The target is the regulatory protein RecX from Flavobacteriales.

Target sequence: MSGIQPLDMKVVSKLMRYCAYRERSKKEVIQKLQSLGVSFSDPYLDYLTNNNYLNFSRYAHAFALGKFRINKWGKQKIKQALHLNGVDHDLINTAVSSINDEDYTITLNSLAKNKLKDIKGKNEFEIRSKASRYLISKGYEPELIKQALDGLLKD

Starting minibinder: MSASEYEGLSPEEQPHALMPNLFRTLYELDELMAKPEPTEEDRRRIERLIREAEELIALLERAPALTPQMRRFVERAARDVEEAKREVAAR

Computed backbone of the complex, before any changes:
């Protein structure tokens, strides 16, 4: 009896196409393997990783930068989404840390400034509460939100 | 993509740059070929993807550092492209 089953290279070829199109999470590749009738994912994950078709750090970085730049997500929302996609905690923290701090502050201030134009409230407390809820929903940290609103609502 | 776009890569690096481009092209082609109701724009895009895949395959077949495993993937890709061409011609 053979001791080692070789990889199905037709499956490998389809996975290489899948991964080459865009970065994929571990969960996505496992789900793709299941759709191809493959239950033993580890050898395929190892093969794709060893041949540089799969890299979960690259996935996490691309995800984090894309969600920040395009969707204007804060780090908390990015972390939550990466966690739900099965990315390891250390990779999440590294990817989120790659977001430039100055760009992050500029984006948060811009979102806060634009949101304040649309908010109606009876007093500063109510206006701050509504803006904070919006910015928290975008994934920004409460202390940074307070700093941004303090700067925008001076007087 | 022409061989001049890979200028500056060593012979061992050229297949590693070309193979992902070929696989990306084939992924898009497979997705479009599977559409039940392709538009005329879809059909033009399929034709462009077939030509791009053929060009990448030709570059890979001439690549000096193509391993036996890479060659098998390229040969499978070539058969898939020829099947796609026949399917398009039958439509």
């Amino acid at each position: 009896m053979s001791g080692i089953q070789p990889l199905d290279m037709k499956v490998v070829s389809k996975l290489m196409r899948y991964c080459a199109y865009r970065e994929r999470s571990k969960k996505e590749v496992i789900q793709k393997l299941q759709s191809l009738g493959v239950s033993f994912s580890d050898p395929y994950l190892d093969y794709l990783t060893n041949n540089n078709y799969l890299n979960f750090s690259r996935y996490a970085h691309a995800f984090a930068l894309g969600k920040f730049r395009i969707n204007k997500w804060g780090k908390q929302k990015i972390k939550q989404a990466l966690h739900l996609n099965g990315v390891d905690h250390d990779l999440i923290n590294t990817a989120v840390s790659s977001i430039n701090d100055e760009d992050y502050t500029i984006t948060l201030n811009s979102l806060a400034k634009n949101k304040l134009k649309d908010i109606k409230g009876k007093n500063e407390f109510e206006i701050r509460s509504k803006a904070s809820r919006y910015l928290i929903s975008k994934g920004y940290e409460p202390e940074l939100i307070k700093q941004a609103l303090d700067g925008l609502l001076k007087d | 993509m022409s061989a001049s776009e890979y200028e500056g890569l060593s012979p061992e690096e050229q297949p590693h740059a070309l193979m992902p481009n070929l696989f990306r092209t084939l992924y898009e082609l497979d997705e479009l070929m599977a559409k039940p109701e392709p538009t005329e724009e879809d059909r033009r895009r399929i034709e462009r993807l077939i030509r791009e895949a053929e060009e990448l395959i030709a570059l890979l077949e001439r690549a000096p550092a193509l391993t036996p495993q890479m060659r098998r993937f390229v040969e499978r890709a070539a058969r898939d492209v020829e099947e796609a061409k026949r399917e398009v011609a039958a439509r």

Nothing here is measured experimentally: all structures and effects on binding are computational predictions.

## Position 45

What happens with R45E, a charge reversal on the binder's third helix, where Arg45 makes no lasting contact with RecX? Computed binding goes down, and the model no longer places the binder reliably. The contacts do not explain this, so the starting design remains our reference.

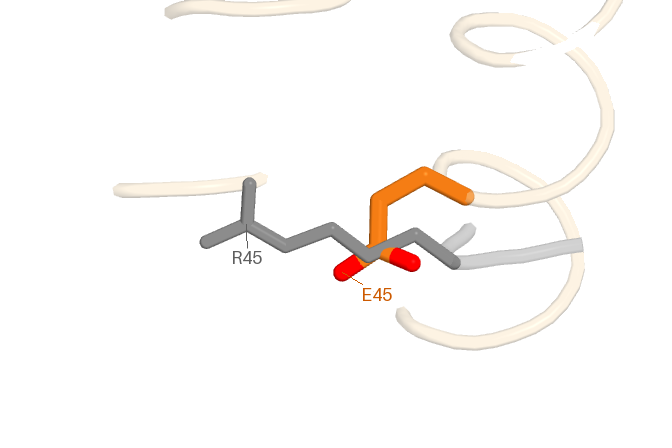
R45E, with no target residue near enough to draw; in the close-ups, old side chains are gray, new ones orange and target residues blue. Here and below, any dashes link polar atoms that lie close in one sampled model; only those that persist from model to model count as bonds in the text.

## Position 72

Does R72Q matter, given that the binder's Arg72, on helix 4, has no steady partner on the target? Computed binding holds level. Gln72 finds no partner either, while the binder's Arg76 now lies near the target's Lys10, another positive charge. The replacement is not kept.

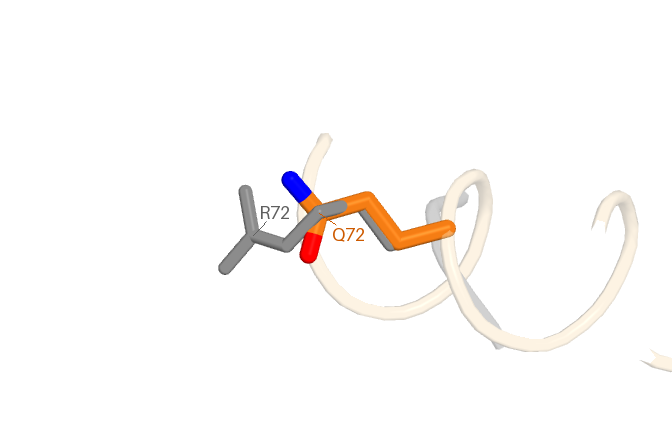
R72Q, with no target residue close enough to show.

## Position 20

Pro20, on the binder's second helix, only grazes the target's Ala20 and Tyr53, so what does P20D do? It leaves computed binding about where it was. Asp20 forms a hydrogen bond with the target's Tyr21, but the binder adopts a different pose, so this is more than a bond added to the old interface. The reference stays.

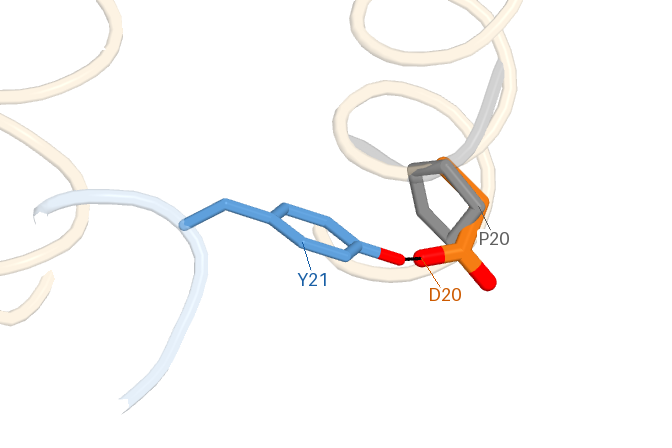
P20D near the target's Tyr21, with the old binder laid onto the new pose.

## Positions 26 and 80

The binder's Leu26 on helix 2 rests against the target's Arg17, and its Asp80 on helix 4 forms a salt bridge with the same arginine. How does a design with L26M and D80N fare?

Computed binding goes down sharply, and the pose becomes uncertain. Asparagine resembles aspartate in size but has no charge, so losing the salt bridge is a plausible cause, though the more flexible methionine may contribute.

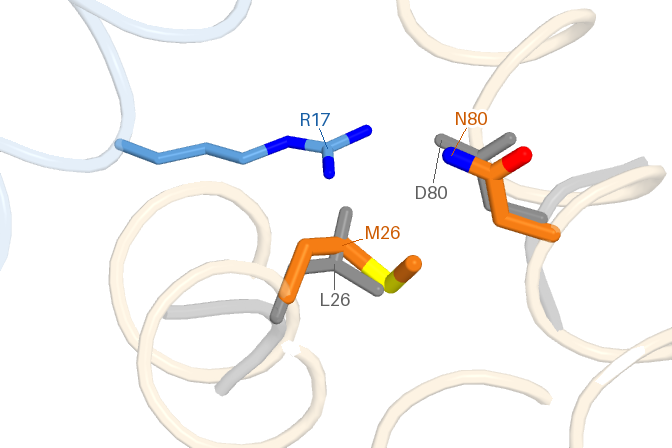
L26M and D80N around the target's Arg17, with the variant laid onto the earlier pose.

## Positions 24 and 28

What about R24I with E28F? Both of these helix 2 residues touch the target's Tyr21, and the binder's Arg24 also lies against the target's Ala20 and hydrogen-bonds to its backbone.

The result is a large drop in computed binding, with no dependable placement. Isoleucine cannot supply that hydrogen bond, and phenylalanine may crowd the tyrosine, but either replacement could be responsible.

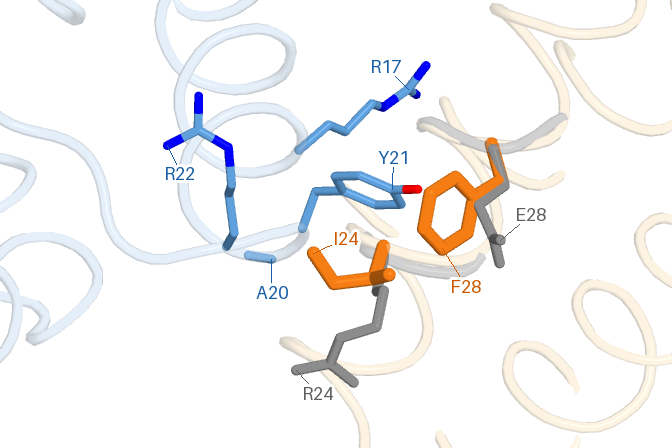
R24I and E28F by the target's Arg17, Ala20, Tyr21 and Arg22, with the variant laid onto the earlier pose.

## Another pair at 26 and 80

Can the acid move from one helix to the other? L26E puts a negative charge where the binder's leucine leans on the target's Arg17, while D80Q neutralizes the aspartate paired with that arginine.

Computed binding falls a long way, and no clear pose emerges. As with the previous pair here, the design gives up both Leu26 and the charge at 80, so their roles cannot be separated. A nearby glutamate does not appear to compensate.

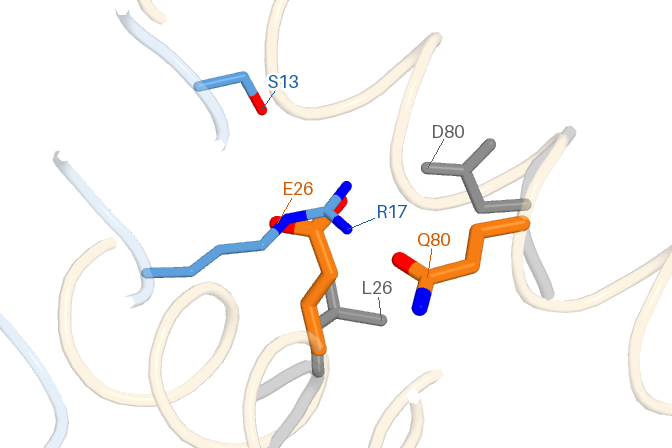
L26E and D80Q near the target's Ser13 and Arg17, with the variant laid onto the earlier pose.

## Positions 26, 69 and 76

What follows from combining L26Y, Q69K and R76A? In the reference, the binder's Leu26 touches the target's Arg17. On helix 4, Gln69 hydrogen-bonds to the target's Tyr47, and Arg76 just brushes the target's Lys10 and Ser13.

Down goes computed binding, by a wide margin, and the binder's position is left in doubt. Tyrosine may be too bulky at 26, and lysine cannot accept a hydrogen bond as glutamine can, but no single replacement is isolated.

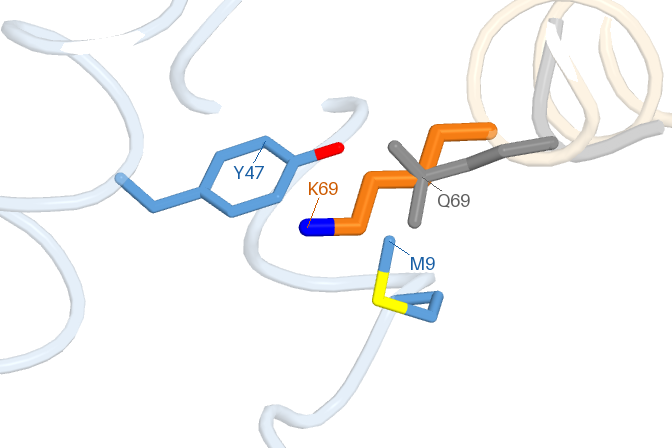
Q69K near the target's Met9 and Tyr47, with the variant laid onto the earlier pose.

## Positions 20 and 26

How do two alanines, P20A and L26A, perform on helix 2? The binder's Pro20 has only a glancing contact with the target's Ala20 and Tyr53, while Leu26 lies against the target's Arg17.

Computed binding goes down, and the pose is unreliable. Trimming leucine probably removes useful contact with the arginine's hydrocarbon stem, although losing proline's backbone rigidity could also matter.

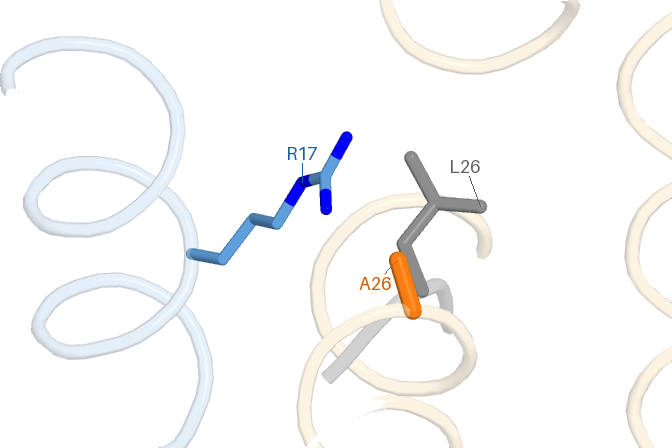
L26A beside the target's Arg17.

## Position 69

The binder's Gln69 makes a hydrogen bond with the target's Tyr47; what if Q69N shortens it by one carbon? This design sends computed binding down and yields no trustworthy pose. Asparagine carries the same amide group, so the likely problem is reach, with the group held too far from the tyrosine's hydroxyl.

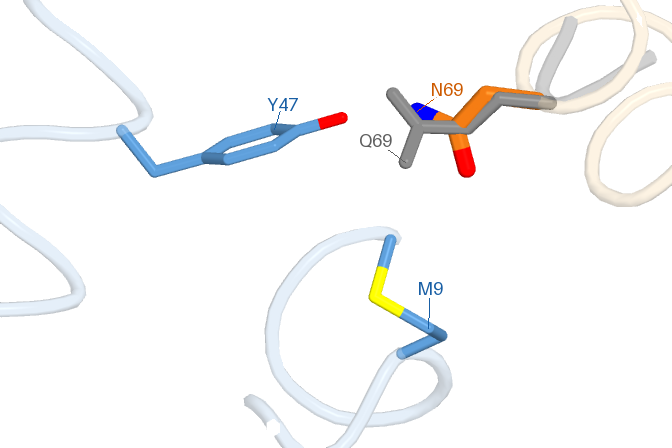
Q69N near the target's Met9 and Tyr47, with the variant laid onto the earlier pose.

## Positions 23 and 30

What is the effect of F23S with D30I, both on helix 2? The binder's Phe23 nestles against the target's Met16, Arg17 and Tyr53, and Asp30 forms a salt bridge with Arg17.

Computed binding goes down steeply, and the model cannot settle on a placement. Serine lacks the ring's broad nonpolar surface, and isoleucine cannot pair with a charge. Either loss could account for the result.

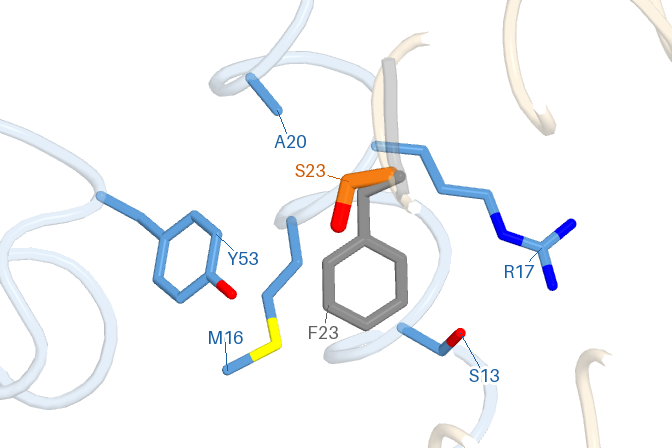
F23S among the target's Ser13, Met16, Arg17, Ala20 and Tyr53, with the variant laid onto the earlier pose.

## Position 30

And if D30E lengthens the binder's acid at 30, the one paired with the target's Arg17, by a carbon? Computed binding goes up substantially, and this design becomes the reference.

Glu30 forms a salt bridge with the same arginine. Since the partner is unchanged, the likely explanation is geometry: a longer, more flexible side chain may meet the positive charge at a better distance or angle.

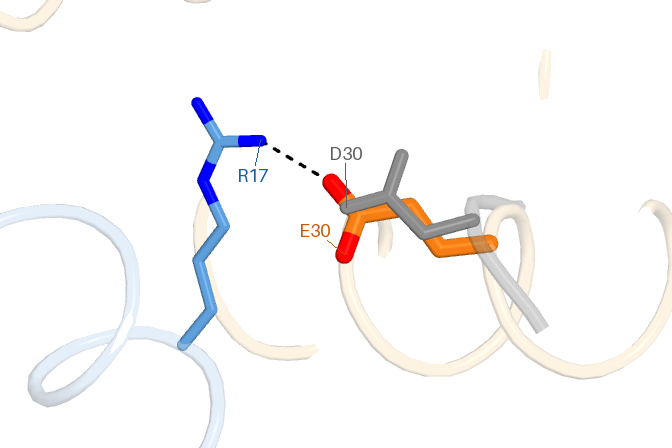
D30E beside the target's Arg17.

## Position 28

How does the opposite swap, E28D, play out on the same helix, where the binder's Glu28 now only skims the target's Tyr21? There is a large fall in computed binding, so Glu28 stays.

Asp28 skims the tyrosine too, and the binder's Glu30 even gains a salt bridge with the target's Lys14. These contacts do not explain the loss. Aspartate is less favorable in helices than glutamate, which may play a part.

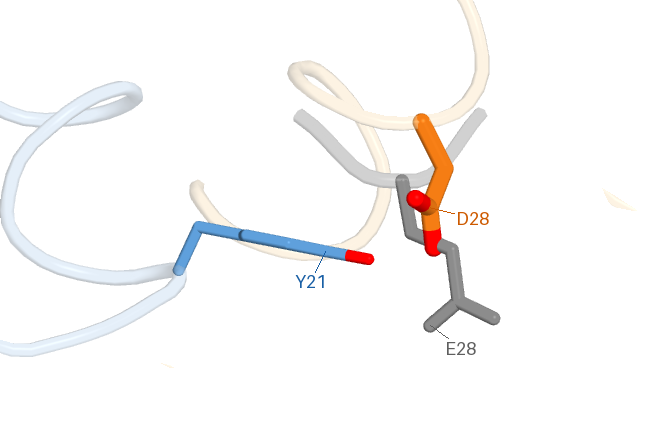
E28D next to the target's Tyr21.

## Position 72 revisited

Does R72Q behave differently with Glu30 in place? The binder's Arg72 still has no consistent contact with the target, and computed binding again hardly moves. Gln72 makes no steady contact either, which suggests that this side chain contributes little in these designs. The reference keeps its arginine.

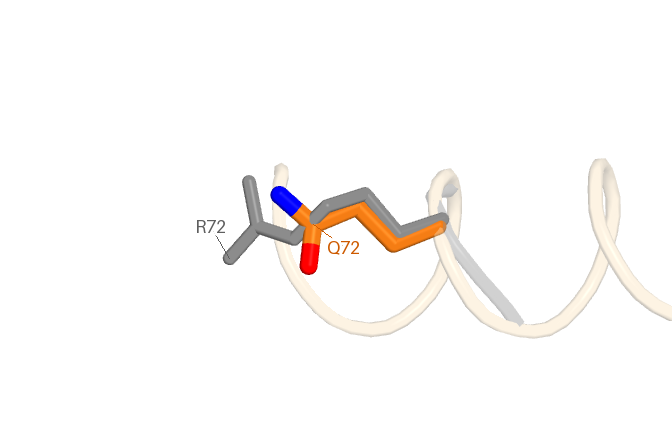
R72Q, again with no target residue near enough to draw.

## Positions 20, 21 and 27

What do P20F, N21D and Y27F do together on helix 2? The binder's Pro20 now rests on the target's Tyr53, Asn21 has no regular partner, and Tyr27 lies against the target's Arg17, Tyr18 and Tyr21.

Computed binding goes up, and all three replacements enter the reference. Phe20 contacts the target's Ala20 as well as Tyr53, Asp21 stays out of the interface, and Phe27 keeps the tyrosine's partners without its hydroxyl. The larger nonpolar surface at 20 is a plausible source of the gain, but none of the three is tested alone.

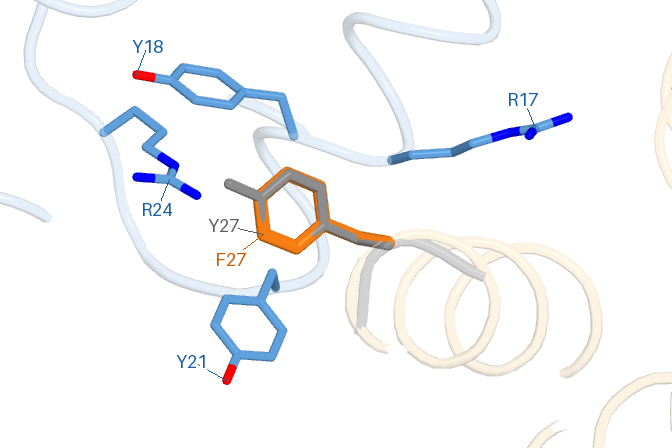
Y27F among the target's Arg17, Tyr18, Tyr21 and Arg24.

## Positions 73 and 76

On helix 4, the binder's Phe73 covers the target's Met9, Val12, Ser13 and Met16, while Arg76 now leans on the target's Lys10. Where do F73L and R76I take the design?

They take computed binding up, and both are carried forward. Leu73 keeps the target's Met9, Ser13 and Met16 but loses Val12, and Ile76 touches Met9 as well as Lys10. The binder's Arg72 also comes to rest on Met9, and Gln69 lies against the target's Tyr47. Removing a positive charge beside Lys10 may help, as may a closer fit around Met9, though the credit belongs to the pair.

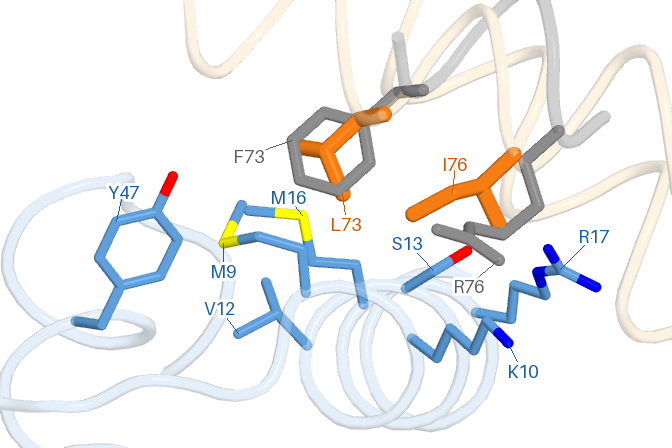
F73L and R76I facing the target's Met9, Lys10, Val12, Ser13, Met16, Arg17 and Tyr47.

## A charge at position 69

The binder's Gln69 both touches and hydrogen-bonds to the target's Tyr47, so how does Q69E compare? Computed binding is essentially unchanged, and the reference retains glutamine.

Glu69 preserves both interactions and adds contact with the target's Met9. Glutamate has glutamine's length and can also accept a hydrogen bond. Set beside the earlier Q69N design, this suggests that reach matters more here than the choice of amide or acid.

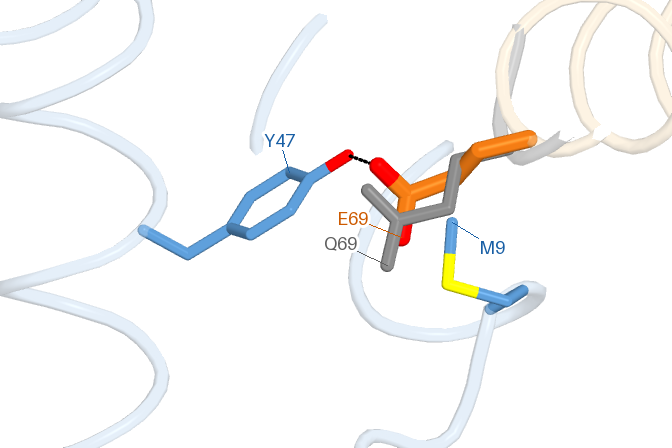
Q69E beside the target's Met9 and Tyr47.

## Positions 20, 69 and 80

What comes of F20Q, Q69Y and D80P together? The binder's Phe20 sits against the target's Ala20 and Tyr53, with a backbone hydrogen bond to the latter. Gln69 touches and bonds to the target's Tyr47, and Asp80 pairs with its Arg17.

Computed binding goes down heavily, and the binder moves to another part of RecX. Gln20 meets the target's Lys77 and Ile136 and hydrogen-bonds to its Gln80, Tyr69 lies against the target's Pro142 and Lys146, and Pro80 has no stable partner. Disturbing all these anchors at once probably undoes the original fit, and proline may also distort helix 4.

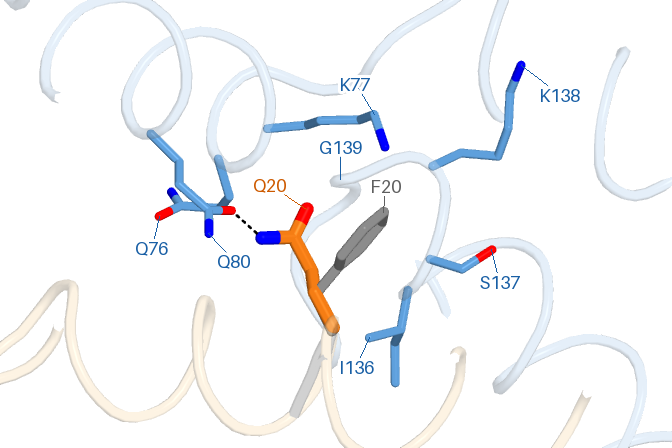
F20Q near the target's Lys77, Gln80 and Ile136, with the old binder laid onto the new pose.

## Positions 15 and 18

Do P15A and L18M make a difference on helix 2, where neither the binder's Pro15 nor its Leu18 steadily touches the target? Computed binding stays much the same. Ala15 and Met18 also remain clear of RecX, which probably explains the lack of effect, and neither is adopted.

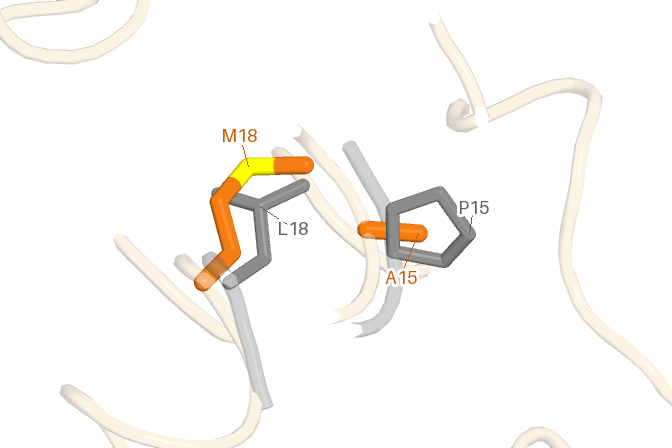
P15A and L18M, with no target residue close enough to show.

## What RecX wants from a binder

The best design overall carries P20F, N21D, Y27F, D30E, F73L and R76I. Its computed binding is far above that of the starting design, and its interface is predicted with confidence.

Final sequence: MSASEYEGLSPEEQPHALMFDLFRTLFELEELMAKPEPTEEDRRRIERLIREAEELIALLERAPALTPQMRRLVEIAARDVEEAKREVAAR

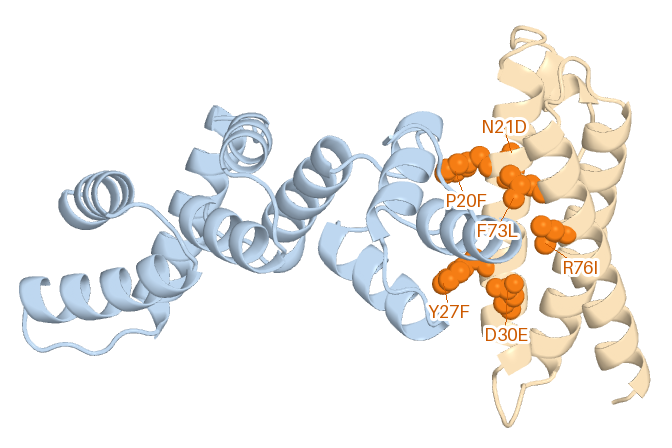
The whole final complex, with the target pale blue, the binder pale orange and the side chains that differ from the start as orange spheres.

The predictions favor a binder that surrounds the target's Arg17, with acids at 30 and 80 for its charge and Phe23, Leu26 and Phe27 packed against it. The clearest single lesson is glutamate over aspartate at 30.

Along helix 2, they favor aromatic rings at binder positions 20, 23 and 27, which together cover the target's Met16, Tyr18, Ala20, Tyr21 and Tyr53. On helix 4, they favor the aliphatic pair Leu73 and Ile76 against the target's Met9, Lys10, Ser13 and Met16, with glutamine or glutamate at 69 to reach its Tyr47.

The replacements to avoid, by these predictions, are shortening the binder's Glu28 or Gln69 and reversing the charge of its Arg45. Every design that replaces the binder's Phe23, Arg24, Leu26 or Asp80 also loses computed binding. Those replacements always come in combination, so the evidence on each is weaker, but the predictions favor leaving these residues in place.